Biochemist: The target is a DUF3592 domain-containing protein from Pseudomonas: MSDAWKIIGFLLVAAASIYYARVHTEIEQDWPRTQAVVTGMKVTSSKDRRDRREYTATLLYSYEANGTHHSAVNLSTPFSRESSAEDAARRYPVGTKLEIAYDPERPDRSHVVQPGFSSAIQL

The starting minibinder is: SREYYEYQALLELREISKDALDLIERLLEEGVPAPPEAEELKRELEDFIDALSPERFAKVVKAAIKLMKAA

The predicted pose of the binder on its target:
């Protein structure tokens, strides 16, 4: 049996161990949360570093923070198939309300946070 | 927030997973004998790469451990 399979397995386990240690030792900043409204959605394609097509859903949303109105763009995780990106986009039609977290010192900086989606970062 | 750092970490794991998948595919193309656990790991990597989540990566890790034991 080739040792190459063992090496691949070991690298993935090592990556998991490093990932777990970094995620659980990071000092988490408790950003305030607010409700945002989807203002736009579009599926786009690009090529990865291996010249393979990948697809993202671009989500536009707006929210109010600290008495001011903000607009922001968030990209989904990349998908290997266009249908997967289109399925993700269909979950967030224009007008959909979603939870976001914003940086209290820079309220124009934000990201999408969904209860029940904290472990699944698909738009 | 913790969700933001988890998301960034999953993107890093995606790139590592793509590298691992490339290596698996290269070994298969070269005719290296593959245990069934290699095909399982290949599927779990593809699933994780297509839709990131800690749950899907946990399945990748479980398959990787099975492969190490079998190989």
């Amino acid at each position: 049996m080739s040792d190459a399979w063992k090496i691949i397995g070991f690298l993935l386990v090592a990556a998991a161990s490093i990932y777990y240690a970094r995620v659980h030792t990071e000092i988490e900043q408790d950003w305030p949360r607010t409700q945002a409204v989807v203002t736009g959605m579009k599926v786009t394609s690009s090529k990865d570093r291996r010249d393979r097509r990948e697809y993202t859903a671009t989500l536009l949303y707006s929210y109010e923070a600290n008495g001011t109105h903000h607009s922001a763009v968030n990209l989904s995780t990349p998908f290997s198939r266009e249908s997967s990106a289109e399925d993700a986009a269909r979950r967030y039609p224009v007008g959909t309300k979603l939870e976001i977290a914003y940086d209290p010192e820079r309220p124009d900086r934000s990201h999408v946070v969904q209860p029940g989606f904290s472990s699944a970062i698909q738009l | 927030s913790r969700e933001y750092y988890e998301y960034q970490a999953l993107l890093e794991l995606r790139e590592i997973s793509k590298d691992a998948l490339d290596l698996i595919e290269r070994l298969l193309e070269e005719g290296v004998p593959a245990p069934p656990e290699a095909e399982e790991l290949k599927r779990e990597l593809e699933d994780f790469i297509d839709a990131l989540s800690p749950e899907r990566f946990a399945k990748v890790v479980k398959a990787a451990i099975k492969l190490m034991k079998a190989a």

Structural biologist: All structures and binding effects here are computed predictions, not laboratory measurements.

Biochemist: The first trial makes the binder swaps I16F, P33W, P35N and A71E. The old residues touch, respectively, the target's A15, W5, M1/W5 and M1/K6. Where does the variant land relative to our reference, the starting design?

Structural biologist: Below it in predicted binding, with no reliable docking position. Phenylalanine may crowd target A15, or losing two prolines may slacken the binder's loop.

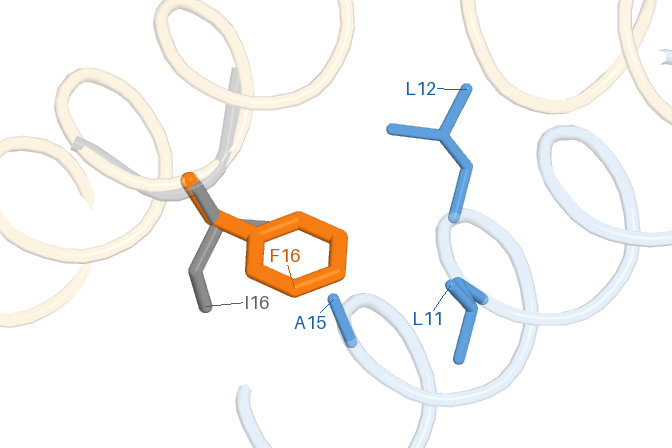
I16F beside target L11, L12 and A15, with the old side chain gray, the new one orange and target residues blue. Here and below, any dashes link polar atoms that lie close in one sampled model; some don't hold up in repeat predictions, and the text doesn't count them.

Biochemist: L13W, L41H, L52T and M68V change residues lying against target A15/Y19, L12, T77 and G9/F10. Would you expect a looser hold?

Structural biologist: Yes, the predicted hold loosens, and the binder's placement is uncertain. Histidine and threonine may be too polar to replace those leucines, though any of the swaps could contribute.

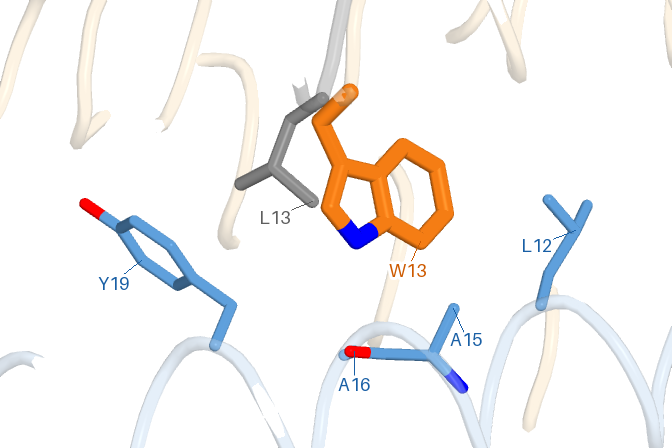
L13W beside target A15, A16 and Y19.

Biochemist: Y4Q, P33I and A64Y alter contacts with target H111, W5 and G9/L12. Do they hurt or help?

Structural biologist: They hurt predicted binding badly, leaving no trustworthy complex. Tyrosine may not fit where alanine sits against the target helix.

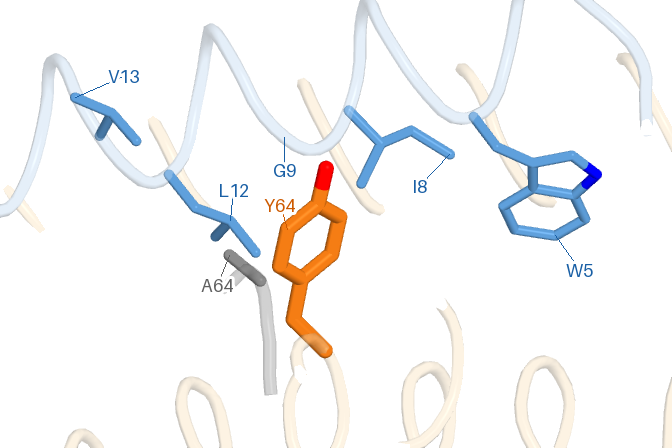
A64Y beside target W5, G9 and L12.

Biochemist: R2K, L23I and L52I replace residues resting on target E28, I8 and T77. Do they weaken the interaction?

Structural biologist: No, the modelled interaction is essentially unaffected, and the reference stays. Lysine only grazes target E28, while both isoleucines keep their partners, plausibly because they resemble leucine.

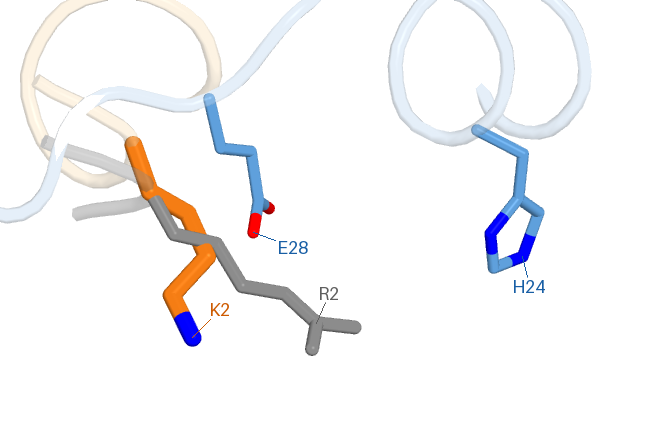
R2K beside target H24 and E28.

Biochemist: Now R2K comes with L13I. The arginine meets target E28, and the leucine target A15 and Y19. Is binding strength sacrificed?

Structural biologist: No, predicted strength improves greatly, and this becomes the reference. Isoleucine keeps both partners, while lysine just brushes target E28. Binder Y5 gains target E26 and binder Y7 gains target P115 and G116, although binder S1 and E3 lose polar contacts. Since R2K also appears in the neutral trial, I suspect isoleucine's shape fits better, but neither swap is tested alone.

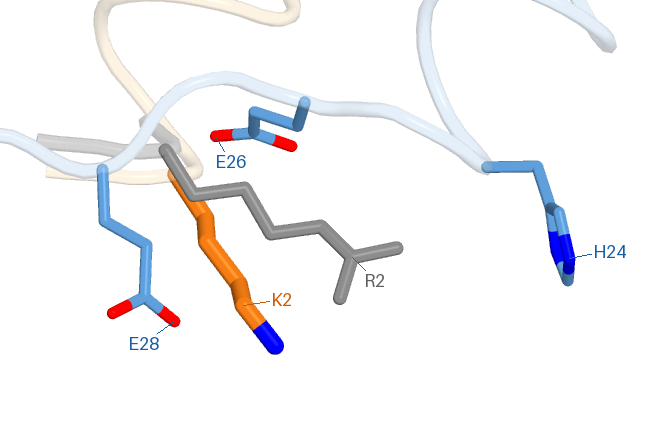
R2K beside target H24, E26 and E28.

Biochemist: Take I49W, F57L and L67M. The isoleucine skims target P78 and S80, the phenylalanine contacts target A16 and Y19, and the leucine target W5. Where does this variant land?

Structural biologist: Far below the reference in the predictions. Positions 57 and 67 keep their partners, and tryptophan makes only glancing contacts. Binder E15 loses its salt bridge to target R49, but other polar contacts form, so the cause is unclear.

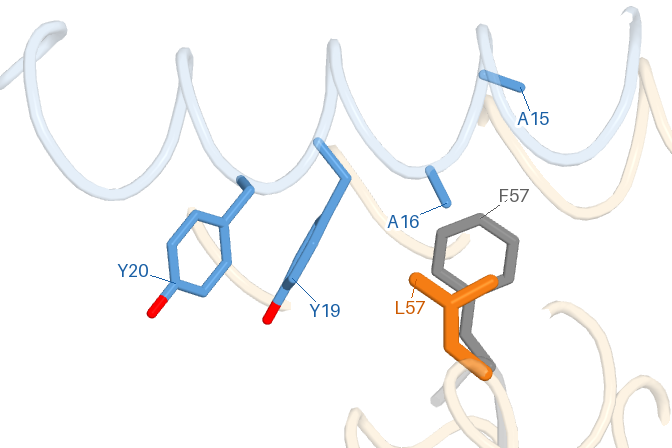
F57L beside target A16, Y19 and Y20.

Biochemist: Y4T, E15D, L45I and L67Y affect contacts with target H111/S118, R49, L12 and W5. Should the hold loosen?

Structural biologist: Yes, it is predicted to loosen sharply, with no dependable arrangement. Threonine and aspartate may be too short to reach the old partners.

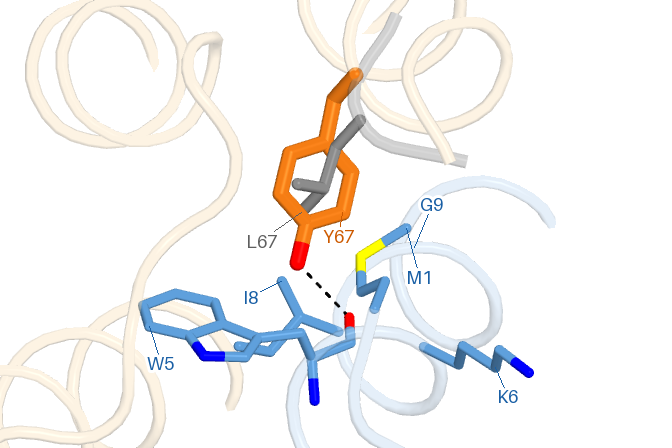
L67Y beside target W5, K6 and I8.

Biochemist: Consider K2Y, L10Y, K18D and P35V. Binder K18 forms salt bridges with target D48 and E54, close to target R50. The others graze target E28 and touch target Y19 and W5. Helpful or harmful?

Structural biologist: Very harmful to computed binding, and the docking is unresolved. Aspartate facing two target carboxylates could turn attraction into repulsion.

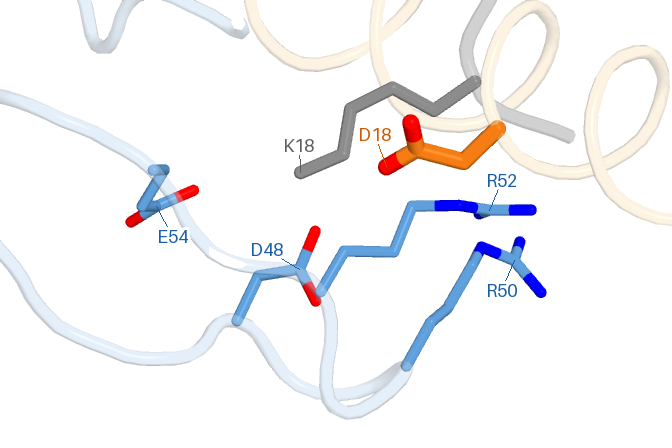
K18D beside target D48, R50 and E54.

Biochemist: In E3R, A20L and I24V, the glutamate hardly reaches the target, the alanine sits on target L12, and the isoleucine on target W5 and I8. Does the interaction weaken?

Structural biologist: Yes, in the model. Arginine meets target P115, leucine adds target L11, and valine keeps its partners. However, binder I13 and I16 lose target A15, so the larger leucine may prop the helices apart.

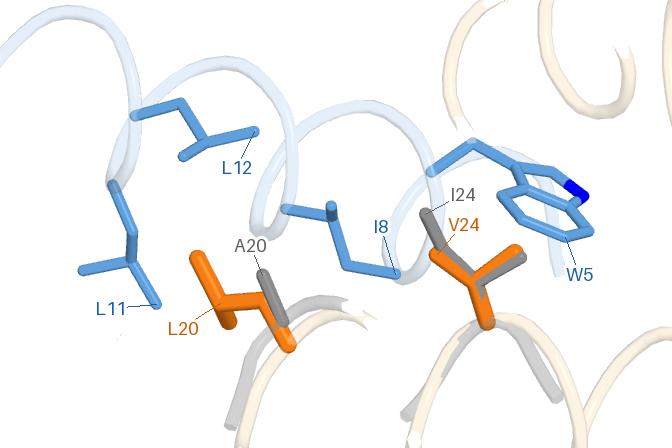
A20L and I24V beside target W5, I8, L11 and L12.

Biochemist: E15K, L28V and P35V replace a salt-bridge partner of target R49 and two residues against target W5. Does that cost strength?

Structural biologist: Yes, a great deal of predicted strength. None of the new residues keeps a consistent target contact, and binder D19 loses its bridge to target R50. The target's arginines probably repel lysine, while the valines may miss its tryptophan.

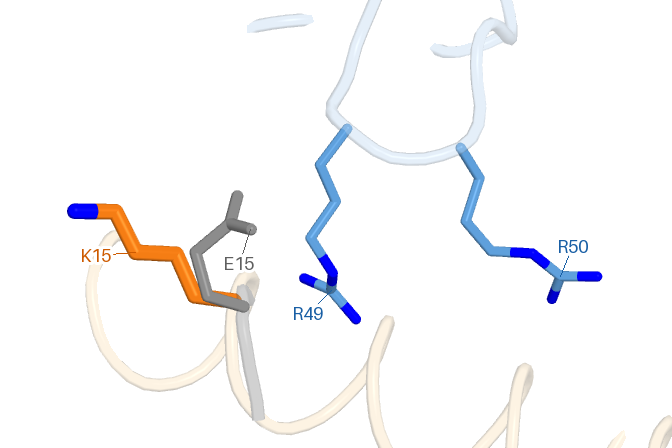
E15K beside target R49 and R50.

Biochemist: What about R14W, E15L, L27V and A58K? The first two originals form salt bridges with target E54 and R49, the leucine touches target A4 and W5, and the alanine skims target Y20. Where does this land?

Structural biologist: Far below the reference, by prediction. Tryptophan lies against target E54 and P78, and positions 27 and 58 keep their neighbours. Both salt bridges disappear, which plausibly contributes.

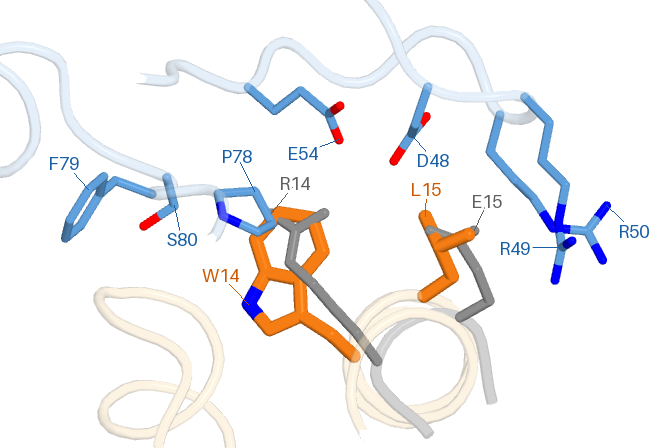
R14W and E15L beside target R49, E54 and P78.

Biochemist: I13L restores leucine against target A15 and Y19, while E44L and K66E change residues without lasting target contacts. Would you expect a looser hold?

Structural biologist: Yes, a much looser predicted hold. Leucine keeps both partners, but binder Y7 loses target P115 and G116. That fits isoleucine helping to position the helix, although the other swaps could matter indirectly.

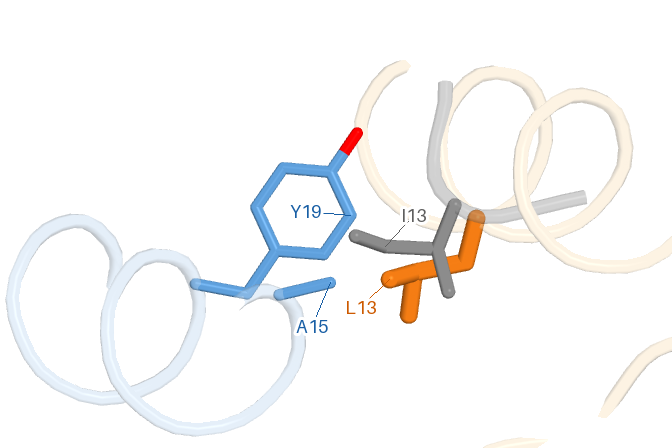
I13L beside target A15 and Y19.

Biochemist: K2L, R14K and D19I alter a faint contact with target E28 and salt bridges to target E54 and R50. Do they hurt or help?

Structural biologist: They hurt predicted binding. Leucine grazes target V23, lysine hydrogen-bonds to the backbone of target P78, and isoleucine finds no regular partner. Both bridges go, suggesting that positive charge alone may not replace arginine's reach.

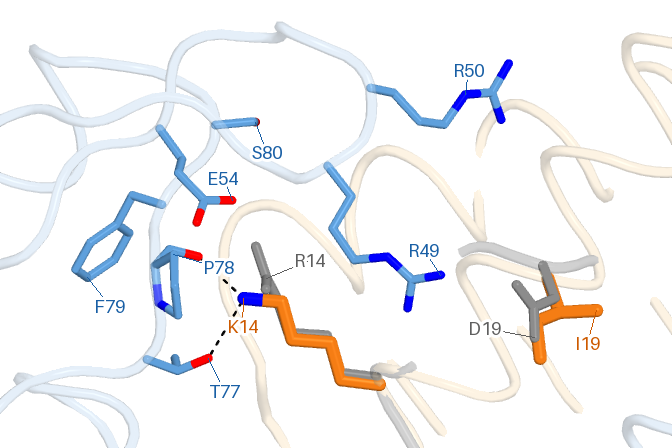
R14K and D19I beside target R50, E54 and P78.

Biochemist: Next are E6N, A9L, I16V and A51E. The glutamate brushes target Y19 and V23, and the others touch target Y19, L11/A15 and F79. Is the interaction weaker?

Structural biologist: No, the modelled interaction tightens, and all four swaps enter the reference. Asparagine hydrogen-bonds to target Y19, leucine spans target Y19, R22 and V23, and glutamate adds a salt bridge to target R91. Valine only skims target A15. The added contacts probably outweigh that loss.

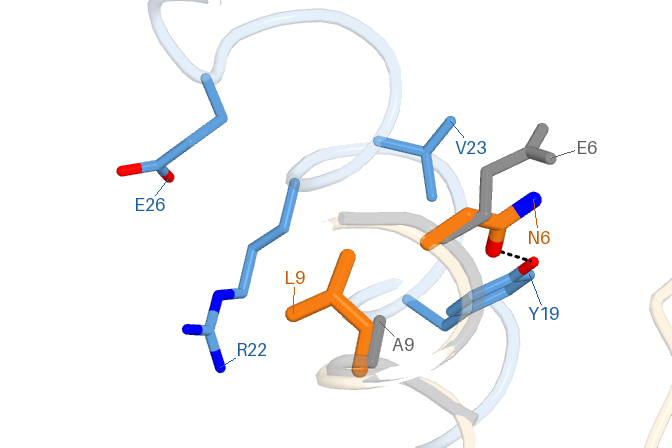
A9L and E6N beside target Y19, R22 and V23.

Biochemist: With I24V, L27E and E44L, the first two originals touch target W5/I8 and A4/W5, while the third has no stable partner. Is strength sacrificed?

Structural biologist: No, predicted strength improves, making this the reference. The swapped positions have unchanged contacts. Binder Y4 gains target S119 and binder V60 gains target L12, while binder V32 and P33 lose target W5. These shifts don't clearly explain the gain.

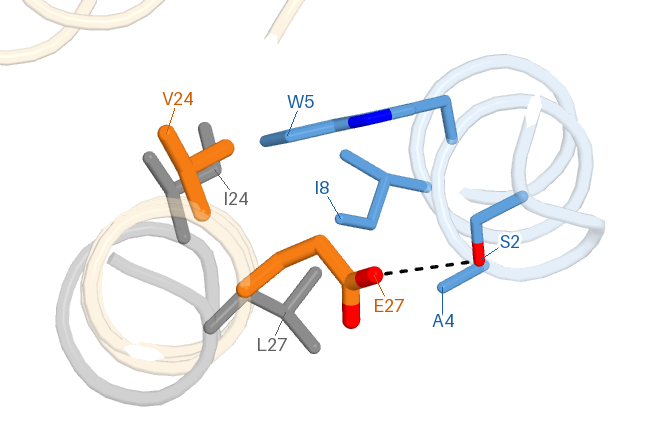
L27E and I24V beside target A4, W5 and I8.

Biochemist: N6Y, L10E and R14P replace two partners of target Y19 and the arginine bridging to target E54. Where does the variant fall?

Structural biologist: Far below the reference in predicted binding, with no convincing placement. Proline may disrupt the binder's first helix, and glutamate may bury a charge.

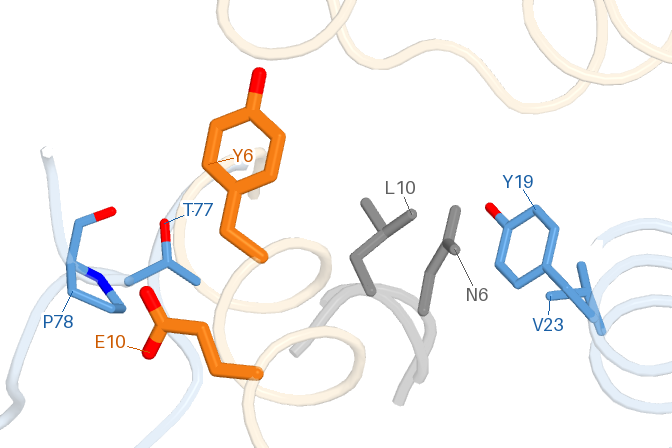
N6Y and L10E, laid onto the earlier design's pose, beside target Y19, V23 and T77.

Biochemist: Y5N, D22W and A34M involve a contact with target E26, a salt bridge to target R50 and a contact with target W5. Does the hold loosen?

Structural biologist: Yes, greatly, in the prediction. All three keep their neighbours, but tryptophan cannot form the salt bridge, and binder N6 loses target Y19. Either loss might matter.

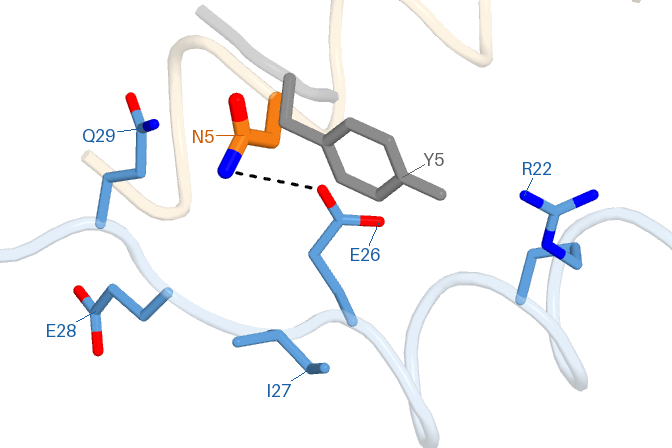
Y5N beside target R22, E26 and E28.

Biochemist: D22W now comes with P54Y. The aspartate pairs with target R50, and the proline grazes target Y19. Does this hurt or help?

Structural biologist: It hurts modelled binding severely. Tyrosine still only grazes target Y19, tryptophan rests on target R50, and binder Y4 loses packing against target S118 and S119. Two large drops sharing D22W suggest that the charge matters, without isolating it.

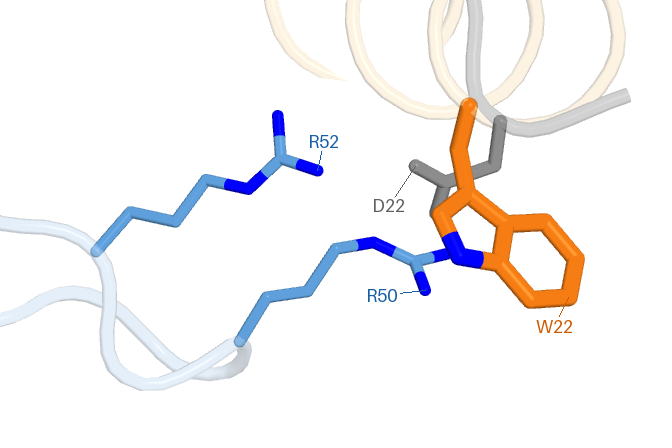
D22W beside target R50 and R52.

Biochemist: R14F, L23Q and I49E change the bridge to target E54, packing against target I8 and a light touch on target P78 and S80. Do they sacrifice strength?

Structural biologist: Yes, predicted strength falls steeply, and no clear complex emerges. Removing arginine's charge and putting polar glutamine against target I8 are both plausible causes.

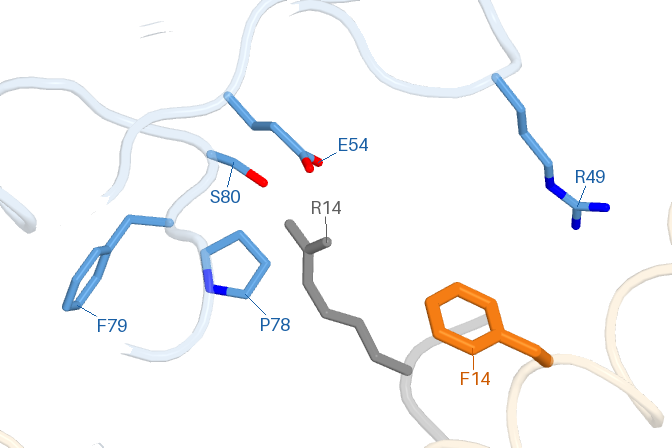
R14F, laid onto the earlier design's pose, beside target E54 and P78.

Biochemist: Which design is best overall?

Structural biologist: The one carrying R2K, E6N, A9L, L13I, I16V, I24V, L27E, E44L and A51E. It has a confidently modelled interface and is predicted to bind far better than the start: SKEYYNYQLLLEIREVSKDALDLVERELEEGVPAPPEAEELKRLLEDFIDELSPERFAKVVKAAIKLMKAA

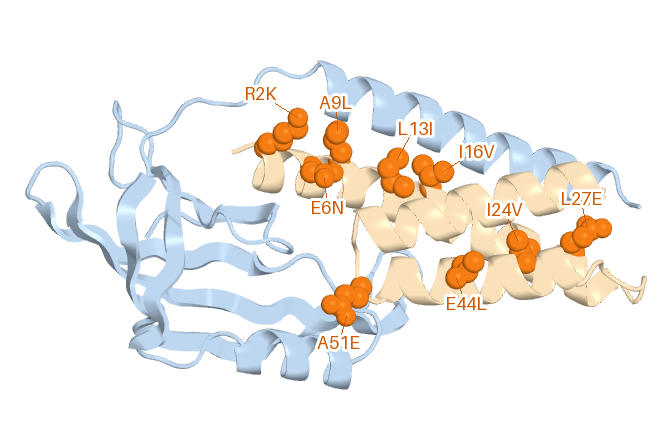
The final complex, with the target pale blue, the binder pale orange and side chains that differ from the start as orange spheres.

Biochemist: So what does this target want from a binder?

Structural biologist: The predictions favor a largely nonpolar face along the target's first helix. Binder V24, L28, P35 and L67 surround target W5, binder L23 meets target I8, and binder A20, L41, L45 and A64 cover target L12. Around target Y19, the favored binder combines L9, L10, I13 and F57 with a hydrogen bond from N6. Its aromatic Y4 and Y7 reach the target's H111 to S119 stretch.

They also favor matched charges: binder R14 and K18 against the acidic patch of target D48 and E54, binder E15, D19 and D22 against target R49 and R50, and binder E12 and D50 against target R22 and R81.

Because the swaps come in groups, individual preferences remain inferences. Still, the predictions argue against removing or reversing the charges at binder positions 14, 15, 18, 19 and 22, enlarging the alanines at 20 and 64, placing aromatics at 13 and 16, or putting proline in the binder's first helix.